# Designing an antibody against a Fusarium MADS-box protein

The target is a MADS-box domain-containing protein from Fusarium, possibly just one domain of it. The binder, an antibody Fv, faces a site formed by helix, strand and loop residues.

Target sequence: MAATENTCMKKRDRSNENFKKKWSTLKNNGLNIYQIYDAEVYICIRRKGKKYEFKSTDRALPLSEQEKVSILLV

Starting design: VH: EVQLQQSGAELVKPGASVKLSCTSSGFPFTGGQFQWVKQRPEEGLEWIGRINPKTGRAKYDPKFQGKATITVDTSSNTAYLQLNSLTSEDTALYYCTRLDIDGDKIFYYWGQGTLVTVSA VL: DIQMTQSPASLSASVGETVTITCRASGNVDEFVSWFQQKQGKSPQLLVYSADNLQDGVPSRFSGSGSGTQYSLKINSLQPEDFGTYYCQHIYHDPWTFGGGTKLEIK

Backbone model:
Amino acid sequence: MAATENTCMKKRDRSNENFKKKWSTLKNNGLNIYQIYDAEVYICIRRKGKKYEFKSTDRALPLSEQEKVSILLV
Amino acid sequence: EVQLQQSGAELVKPGASVKLSCTSSGFPFTGGQFQWVKQRPEEGLEWIGRINPKTGRAKYDPKFQGKATITVDTSSNTAYLQLNSLTSEDTALYYCTRLDIDGDKIFYYWGQGTLVTVSA
Amino acid sequence: DIQMTQSPASLSASVGETVTITCRASGNVDEFVSWFQQKQGKSPQLLVYSADNLQDGVPSRFSGSGSGTQYSLKINSLQPEDFGTYYCQHIYHDPWTFGGGTKLEIK
């Protein structure tokens, strides 16, 4: 089958597909750590204006900025 | 290759206890988790609980707290389900499953099921 | 506890049709949803894991989708061997609940 585009293989940006695979692996590892080692896990990635988030439970969430301020005022 | 071999069918009386087994091979025993799943005749799948064979710690659906006990024996590569105080509601097919997470894949295997019949 | 509400409970369809089965989770399950097919008298078999990953050996006419609380299994161009009962399950937070099942029957 001959290519119909004169760039034999147009540089297809596979970085989004590669990122999705890496993110899936990272989420799976976070879930596995929580389930096997009884550890709370929070993962947050920001990429290209999107946020990718995993939390094992609500207890895994980091302190908010307001919670950090409240600690100092008490 | 990967095998989950469950113990044979059980015919038991109300009020008794039964202990079902699930012997595994073809994967590292402590590398993933086991589940037990109940299916009554003509009904759906109910999750009983899971066990982490590395720690021996089990988690249960609240409906099975006190009814079910899940354990493992690493020396025999076997997971167990004990059911107590049997009633006719416990008559069902019981599946053992194995779940492993590896990279971006999740592996999920089912045993053949063990029929428990509770009859006077 | 997160419950999986599966719909429809029963579905009648002809060979060659396309059908969609849905599961709604009562809370976020973060795409940790599996789909299983169970034929009469057999153990369930995995079709899809992690919401949209097709298990090796499963025909490409099966596909999964969804995020958050809403998930679907789609079967294109139904074949005679596709009739049976389908279940979803999440493995996110304990308990790892199943949907109530969808019986897919020949019309």

All structures and outcomes here come from computation rather than measurement. Numbering is sequential along each chain. Each step is compared with the parent sequence, the best design so far, which changes only where stated.

## Heavy-chain Arg50→Met/Asp104→Ser/Ile106→Pro and light-chain Tyr92→Asp

Q: What do these substitutions do together?

A: The predicted effect is strongly negative. Originally, Arg50 hydrogen-bonds to the target's Gln35 backbone, while Tyr92 rests against target Phe54 and bonds to the Lys55 backbone. The variant cannot be placed reliably, so its contacts offer no explanation.

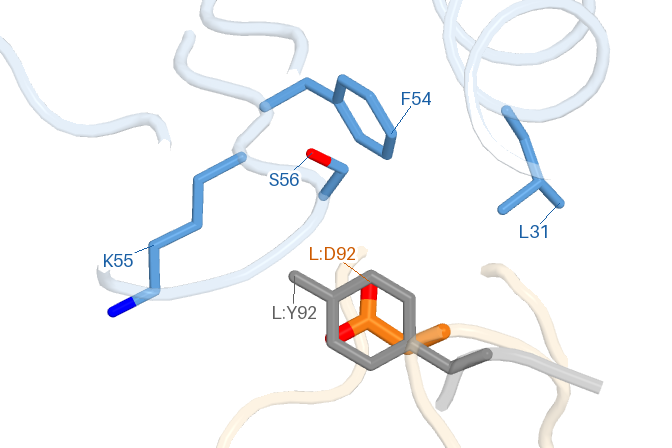
Light-chain Tyr92→Asp near Leu31, Phe54, Lys55 and Ser56, with the old side chain gray, the new orange and target residues blue. Each close-up shows one of several predicted models, with close polar atoms joined by dashes; some don't hold up in repeat predictions, and the text doesn't count them.

## Heavy-chain Gln33→Glu

Q: Can an acid replace this CDR-H1 amide?

A: The modelled interaction gets weaker. Glutamate still touches target Gln35 but loses the hydrogen bond to it and the packing against Ile36. Light-chain Ile91 also loses its backbone bond to Gln35. A charge probably suits this uncharged patch poorly.

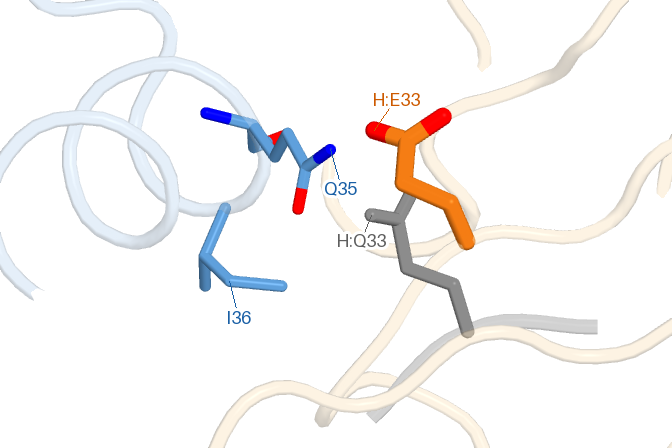
Heavy-chain Gln33→Glu beside target Gln35 and Ile36.

## Heavy-chain Arg50→Tyr/Asn52→Val/Asp104→Thr and light-chain Phe32→Leu

Q: How does this combination fare?

A: It is a much poorer predicted binder. Tyr50 and Val52 lose the hydrogen bonds to the target's Gln35 and Ile36 backbones. Leu32 keeps only Leu31 from the target patch that phenylalanine covered, which includes Lys27 and Phe54. Any of these losses could contribute.

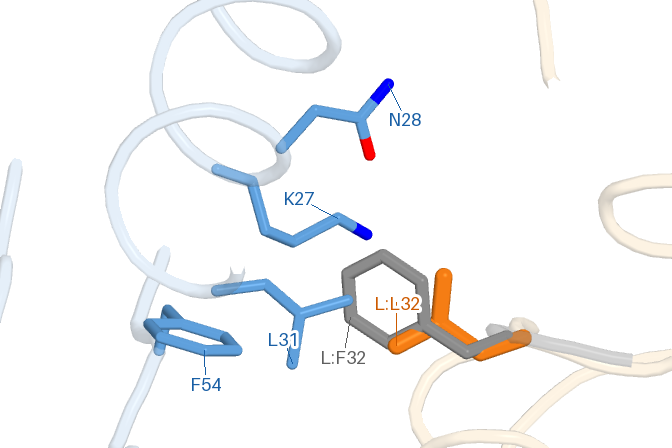
Light-chain Phe32→Leu near target Lys27, Asn28, Leu31 and Phe54.

## Heavy-chain Asp104→Thr

Q: What does this CDR-H3 substitution do alone?

A: It is predicted to be neutral. Aspartate only grazes the target helix, and threonine settles against Thr25 without evident gain. The previous loss therefore probably arose from the other substitutions.

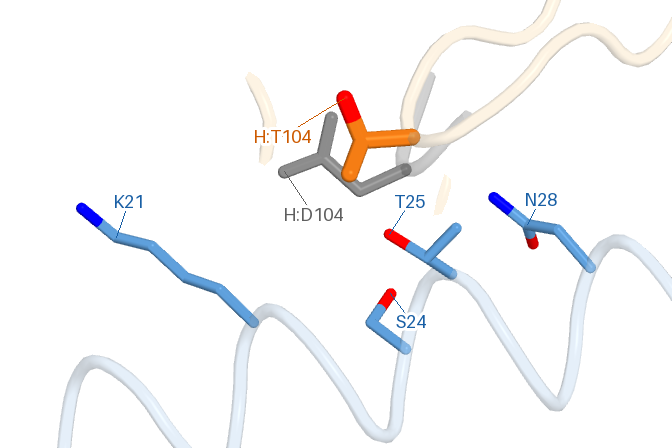
Heavy-chain Asp104→Thr near target Lys21, Ser24, Thr25 and Asn28.

## Light-chain Phe32→Trp

Q: What about a larger ring in CDR-L1?

A: Predicted binding hardly changes. Tryptophan covers the same target Lys27, Leu31 and Phe54 and adds a hydrogen bond to Asn28. Either ring appears adequate.

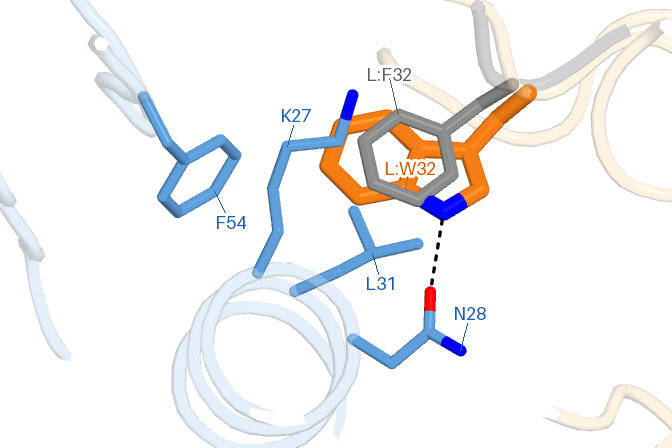
Light-chain Phe32→Trp beside target Lys27, Asn28, Leu31 and Phe54.

## Light-chain His93→Arg

Q: How does arginine fare in CDR-L3?

A: It is predicted to strengthen binding, and this design becomes the parent sequence. Histidine bonded only to the target's Ser56 backbone. Arginine keeps that bond, adds one to the Lys55 backbone, lies along Ser56 and Thr57, and forms a salt bridge with Asp58. Its reach and charge plausibly outweigh the lost packing between light-chain Trp96 and target Gln35.

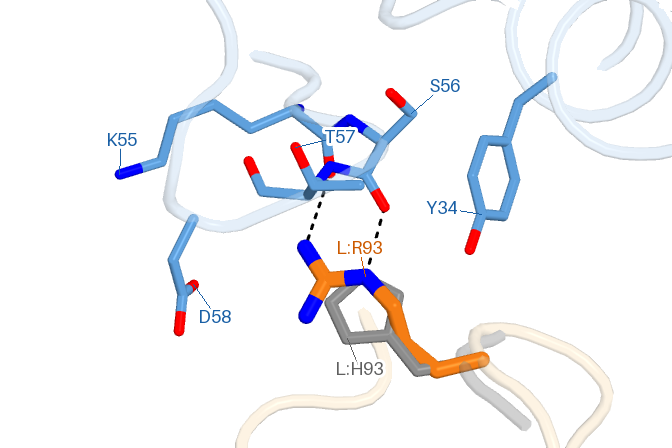
Light-chain His93→Arg with target Tyr34, Lys55, Ser56, Thr57 and Asp58.

## Heavy-chain Asn52→Asp/Arg57→Asp/Gly103→Leu and light-chain Asp30→Asn

Q: What follows from redistributing charge this way?

A: The predicted effect is negative. Asp52 loses the bond to the target's Ile36 backbone, and Asp57 loses the salt bridge to Asp38, which it may now repel. Leu103 gains contact with target Thr25. Asn30 trades a salt bridge with target Lys27 for hydrogen bonds to that residue and the Glu53 backbone.

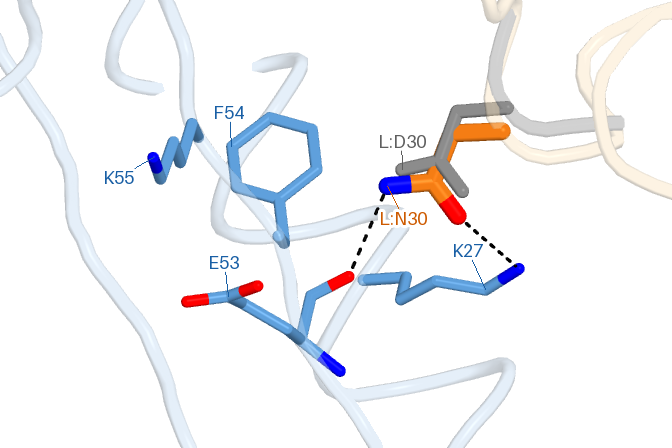
Light-chain Asp30→Asn near target Lys27, Glu53, Phe54 and Lys55.

## Heavy-chain Gln33→Val/Asn52→Ser/Asp100→Glu and light-chain Asp30→Asn

Q: How does Asn30 do in different company?

A: This set is predicted to be beneficial and becomes the parent sequence. Val33 nestles against target Gln35 and Ile36, Ser52 preserves the Ile36 backbone bond, and Glu100 makes no lasting contact. Asn30 repeats its earlier trade.

Elsewhere, heavy-chain Thr55 meets target Tyr37, heavy-chain Lys59 pairs with Asp38, and light-chain Asp94 bonds to Tyr34, although heavy-chain Lys54 loses its bond to Tyr37. No single substitution can take the credit.

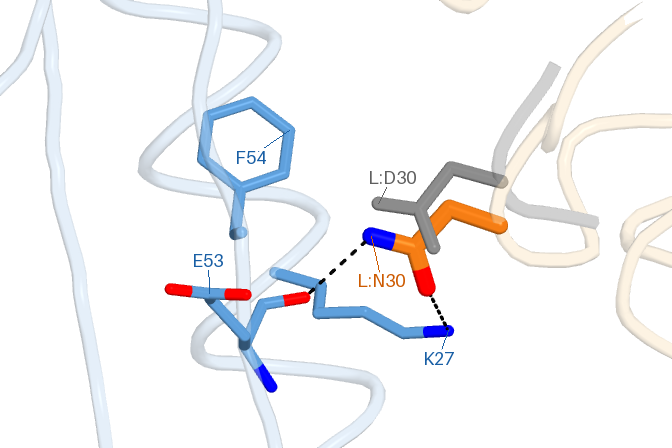
Light-chain Asp30→Asn with target Lys27, Glu53 and Phe54.

## Light-chain Glu31→Asp

Q: Does this acid's length matter?

A: The predicted effect is negligible. Both residues form a salt bridge with target Lys27, whose flexible side chain can presumably adjust.

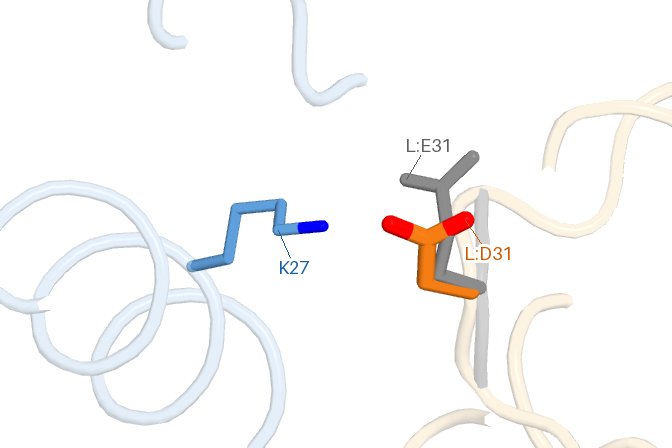
Light-chain Glu31→Asp beside target Lys27.

## Heavy-chain Gly31→Ser/Gly103→Gln/Lys105→Ala and light-chain Tyr92→His

Q: What is the net result here?

A: The modelled interaction stays about as strong. Gln103 gains contacts with target Thr25, while Ser31 and Ala105 remain peripheral. His92 still lies against target Phe54 but loses the Lys55 backbone bond, and light-chain Arg93 loses its Ser56 bond. Gains and losses may cancel.

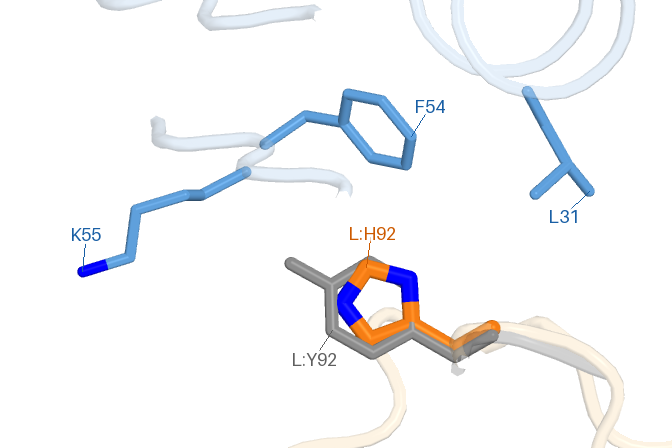
Light-chain Tyr92→His near target Leu31, Phe54 and Lys55.

## Heavy-chain Thr30→Asn/Arg50→Ser and light-chain Asn30→His/Phe32→Tyr

Q: How do these polar replacements perform?

A: They are predicted to weaken binding. Ser50 falls out of contact with target Gln35, and His30 keeps only its backbone bond to Lys27, releasing Glu53. Tyr32 adds hydrogen bonds to target Lys27 and Asn28, apparently without compensating. Heavy-chain position 30 stays marginal.

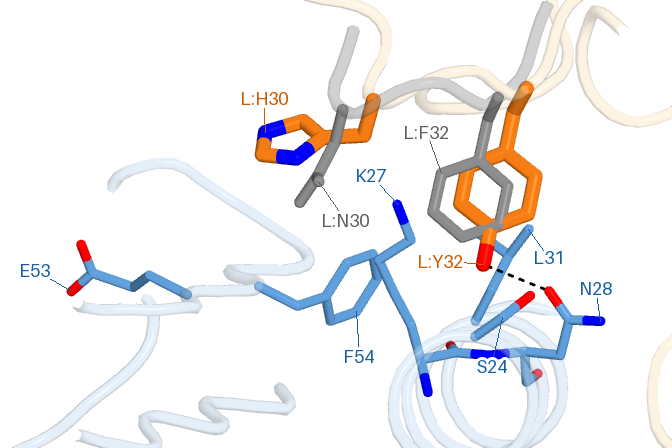
Light-chain Asn30→His/Phe32→Tyr near target Ser24, Lys27, Asn28, Leu31, Glu53 and Phe54.

## Heavy-chain Gly31→Ala

Q: Does an added methyl group register?

A: It is predicted to be neutral. Both residues merely brush target Ile36, so there is probably little to gain or disturb.

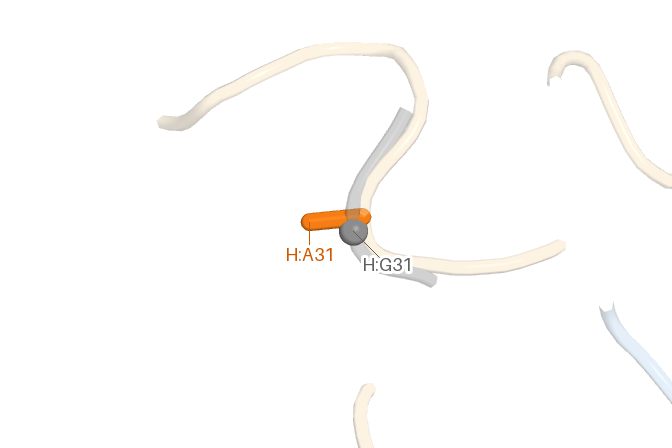
Heavy-chain Gly31→Ala, with no target residue close enough to draw.

## Heavy-chain Thr55→Ile/Ile101→Trp/Ile106→Val and light-chain Phe32→Trp

Q: What happens with these hydrophobic side chains?

A: Together they are predicted to be deleterious. Ile55 extends its contact to target Asp38, and Val106 drifts clear. Trp101 keeps target Asn32 but exchanges Asn28 and Leu31 for Gln35. Light-chain Asn30 loses hydrogen bonds to Lys27 and Glu53. Trp32 was neutral in an earlier parent sequence, so the other substitutions, or crowding between them, may be responsible.

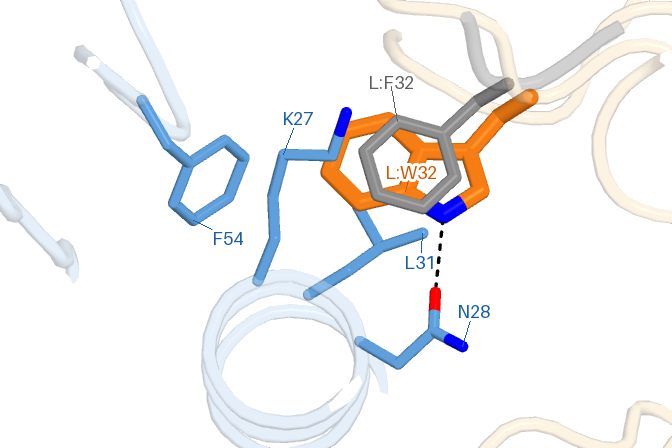
Light-chain Phe32→Trp with target Lys27, Asn28, Leu31 and Phe54.

## Heavy-chain Ser52→Lys/Arg57→Lys and light-chain Phe32→Glu/Tyr92→Leu

Q: What comes of adding lysines and removing rings?

A: The modelled interaction gets much weaker. Both lysines pair with target Asp38, but the Ile36 backbone bond disappears, as do heavy-chain Val33's packing and Arg50's bond to Gln35. Glu32 touches only target Leu31, while Leu92 keeps Phe54 and swaps its Lys55 bond for one to Gln35. Salt bridges seem unable to rescue the disrupted fit.

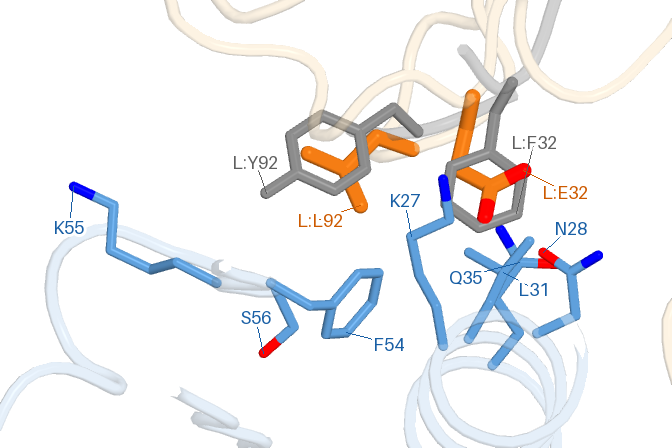
Light-chain Phe32→Glu/Tyr92→Leu near target Lys27, Asn28, Leu31, Gln35, Phe54 and Lys55.

## Heavy-chain Gly31→Phe/Lys59→Asn/Ile101→His/Ile106→Gln

Q: How does this heavy-chain set compare?

A: It is a poorer predicted binder. His101 retains isoleucine's packing and adds hydrogen bonds to target Asn28 and Gln35, while Phe31 and Gln106 stay on the fringe. Asn59 gives up the salt bridge to target Asp38, and heavy-chain Val33 leaves Ile36. These losses may outweigh the new bonds.

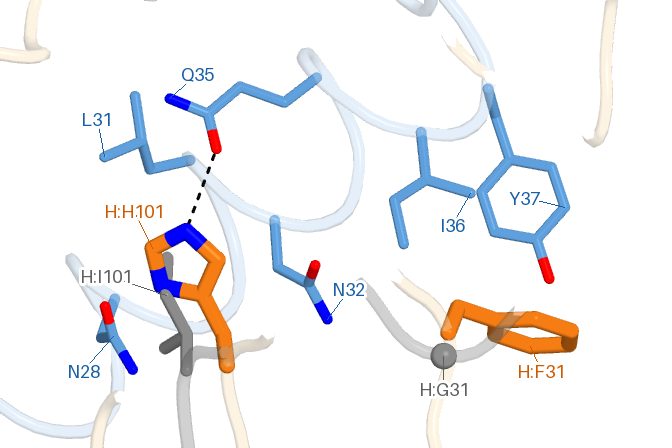
Heavy-chain Gly31→Phe/Ile101→His near target Asn28, Leu31, Asn32, Gln35, Ile36 and Tyr37.

## What this target wants from a binder

The best design carries heavy-chain Gln33→Val/Asn52→Ser/Asp100→Glu and light-chain Asp30→Asn/His93→Arg. It is a far better predicted binder than the start, with a confidently modelled interface.

Final design: VH: EVQLQQSGAELVKPGASVKLSCTSSGFPFTGGVFQWVKQRPEEGLEWIGRISPKTGRAKYDPKFQGKATITVDTSSNTAYLQLNSLTSEDTALYYCTRLEIDGDKIFYYWGQGTLVTVSA VL: DIQMTQSPASLSASVGETVTITCRASGNVNEFVSWFQQKQGKSPQLLVYSADNLQDGVPSRFSGSGSGTQYSLKINSLQPEDFGTYYCQHIYRDPWTFGGGTKLEIK

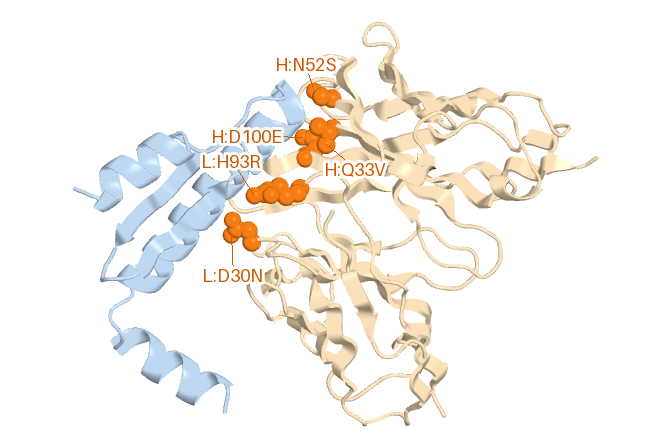
The final complex, with the target pale blue, the binder pale orange and side chains that differ from the start as orange spheres.

The predictions favor positive charge facing the target's loop acids: light-chain Arg93 at Asp58, the only gain traced to a single substitution, and heavy-chain Arg57 and Lys59 at Asp38. Around target Gln35 and Ile36, they favor a compact, uncharged heavy-chain residue 33, with Arg50 and a small polar residue 52 bonding to the backbone.

For the target's Leu31 and Phe54 patch, they favor aromatic rings at light-chain 32 and 92, with heavy-chain Ile101 against the adjoining helix. Target Lys27 accepts either acid at light-chain 31, alongside Asn30. Heavy-chain 31 and 104 tolerate modest changes.

The predictions disfavor glutamate at heavy-chain 33. They also caution against replacing heavy-chain Arg50, removing the positive charges near target Asp38, or giving up the light-chain rings, although those changes were tested only in combinations.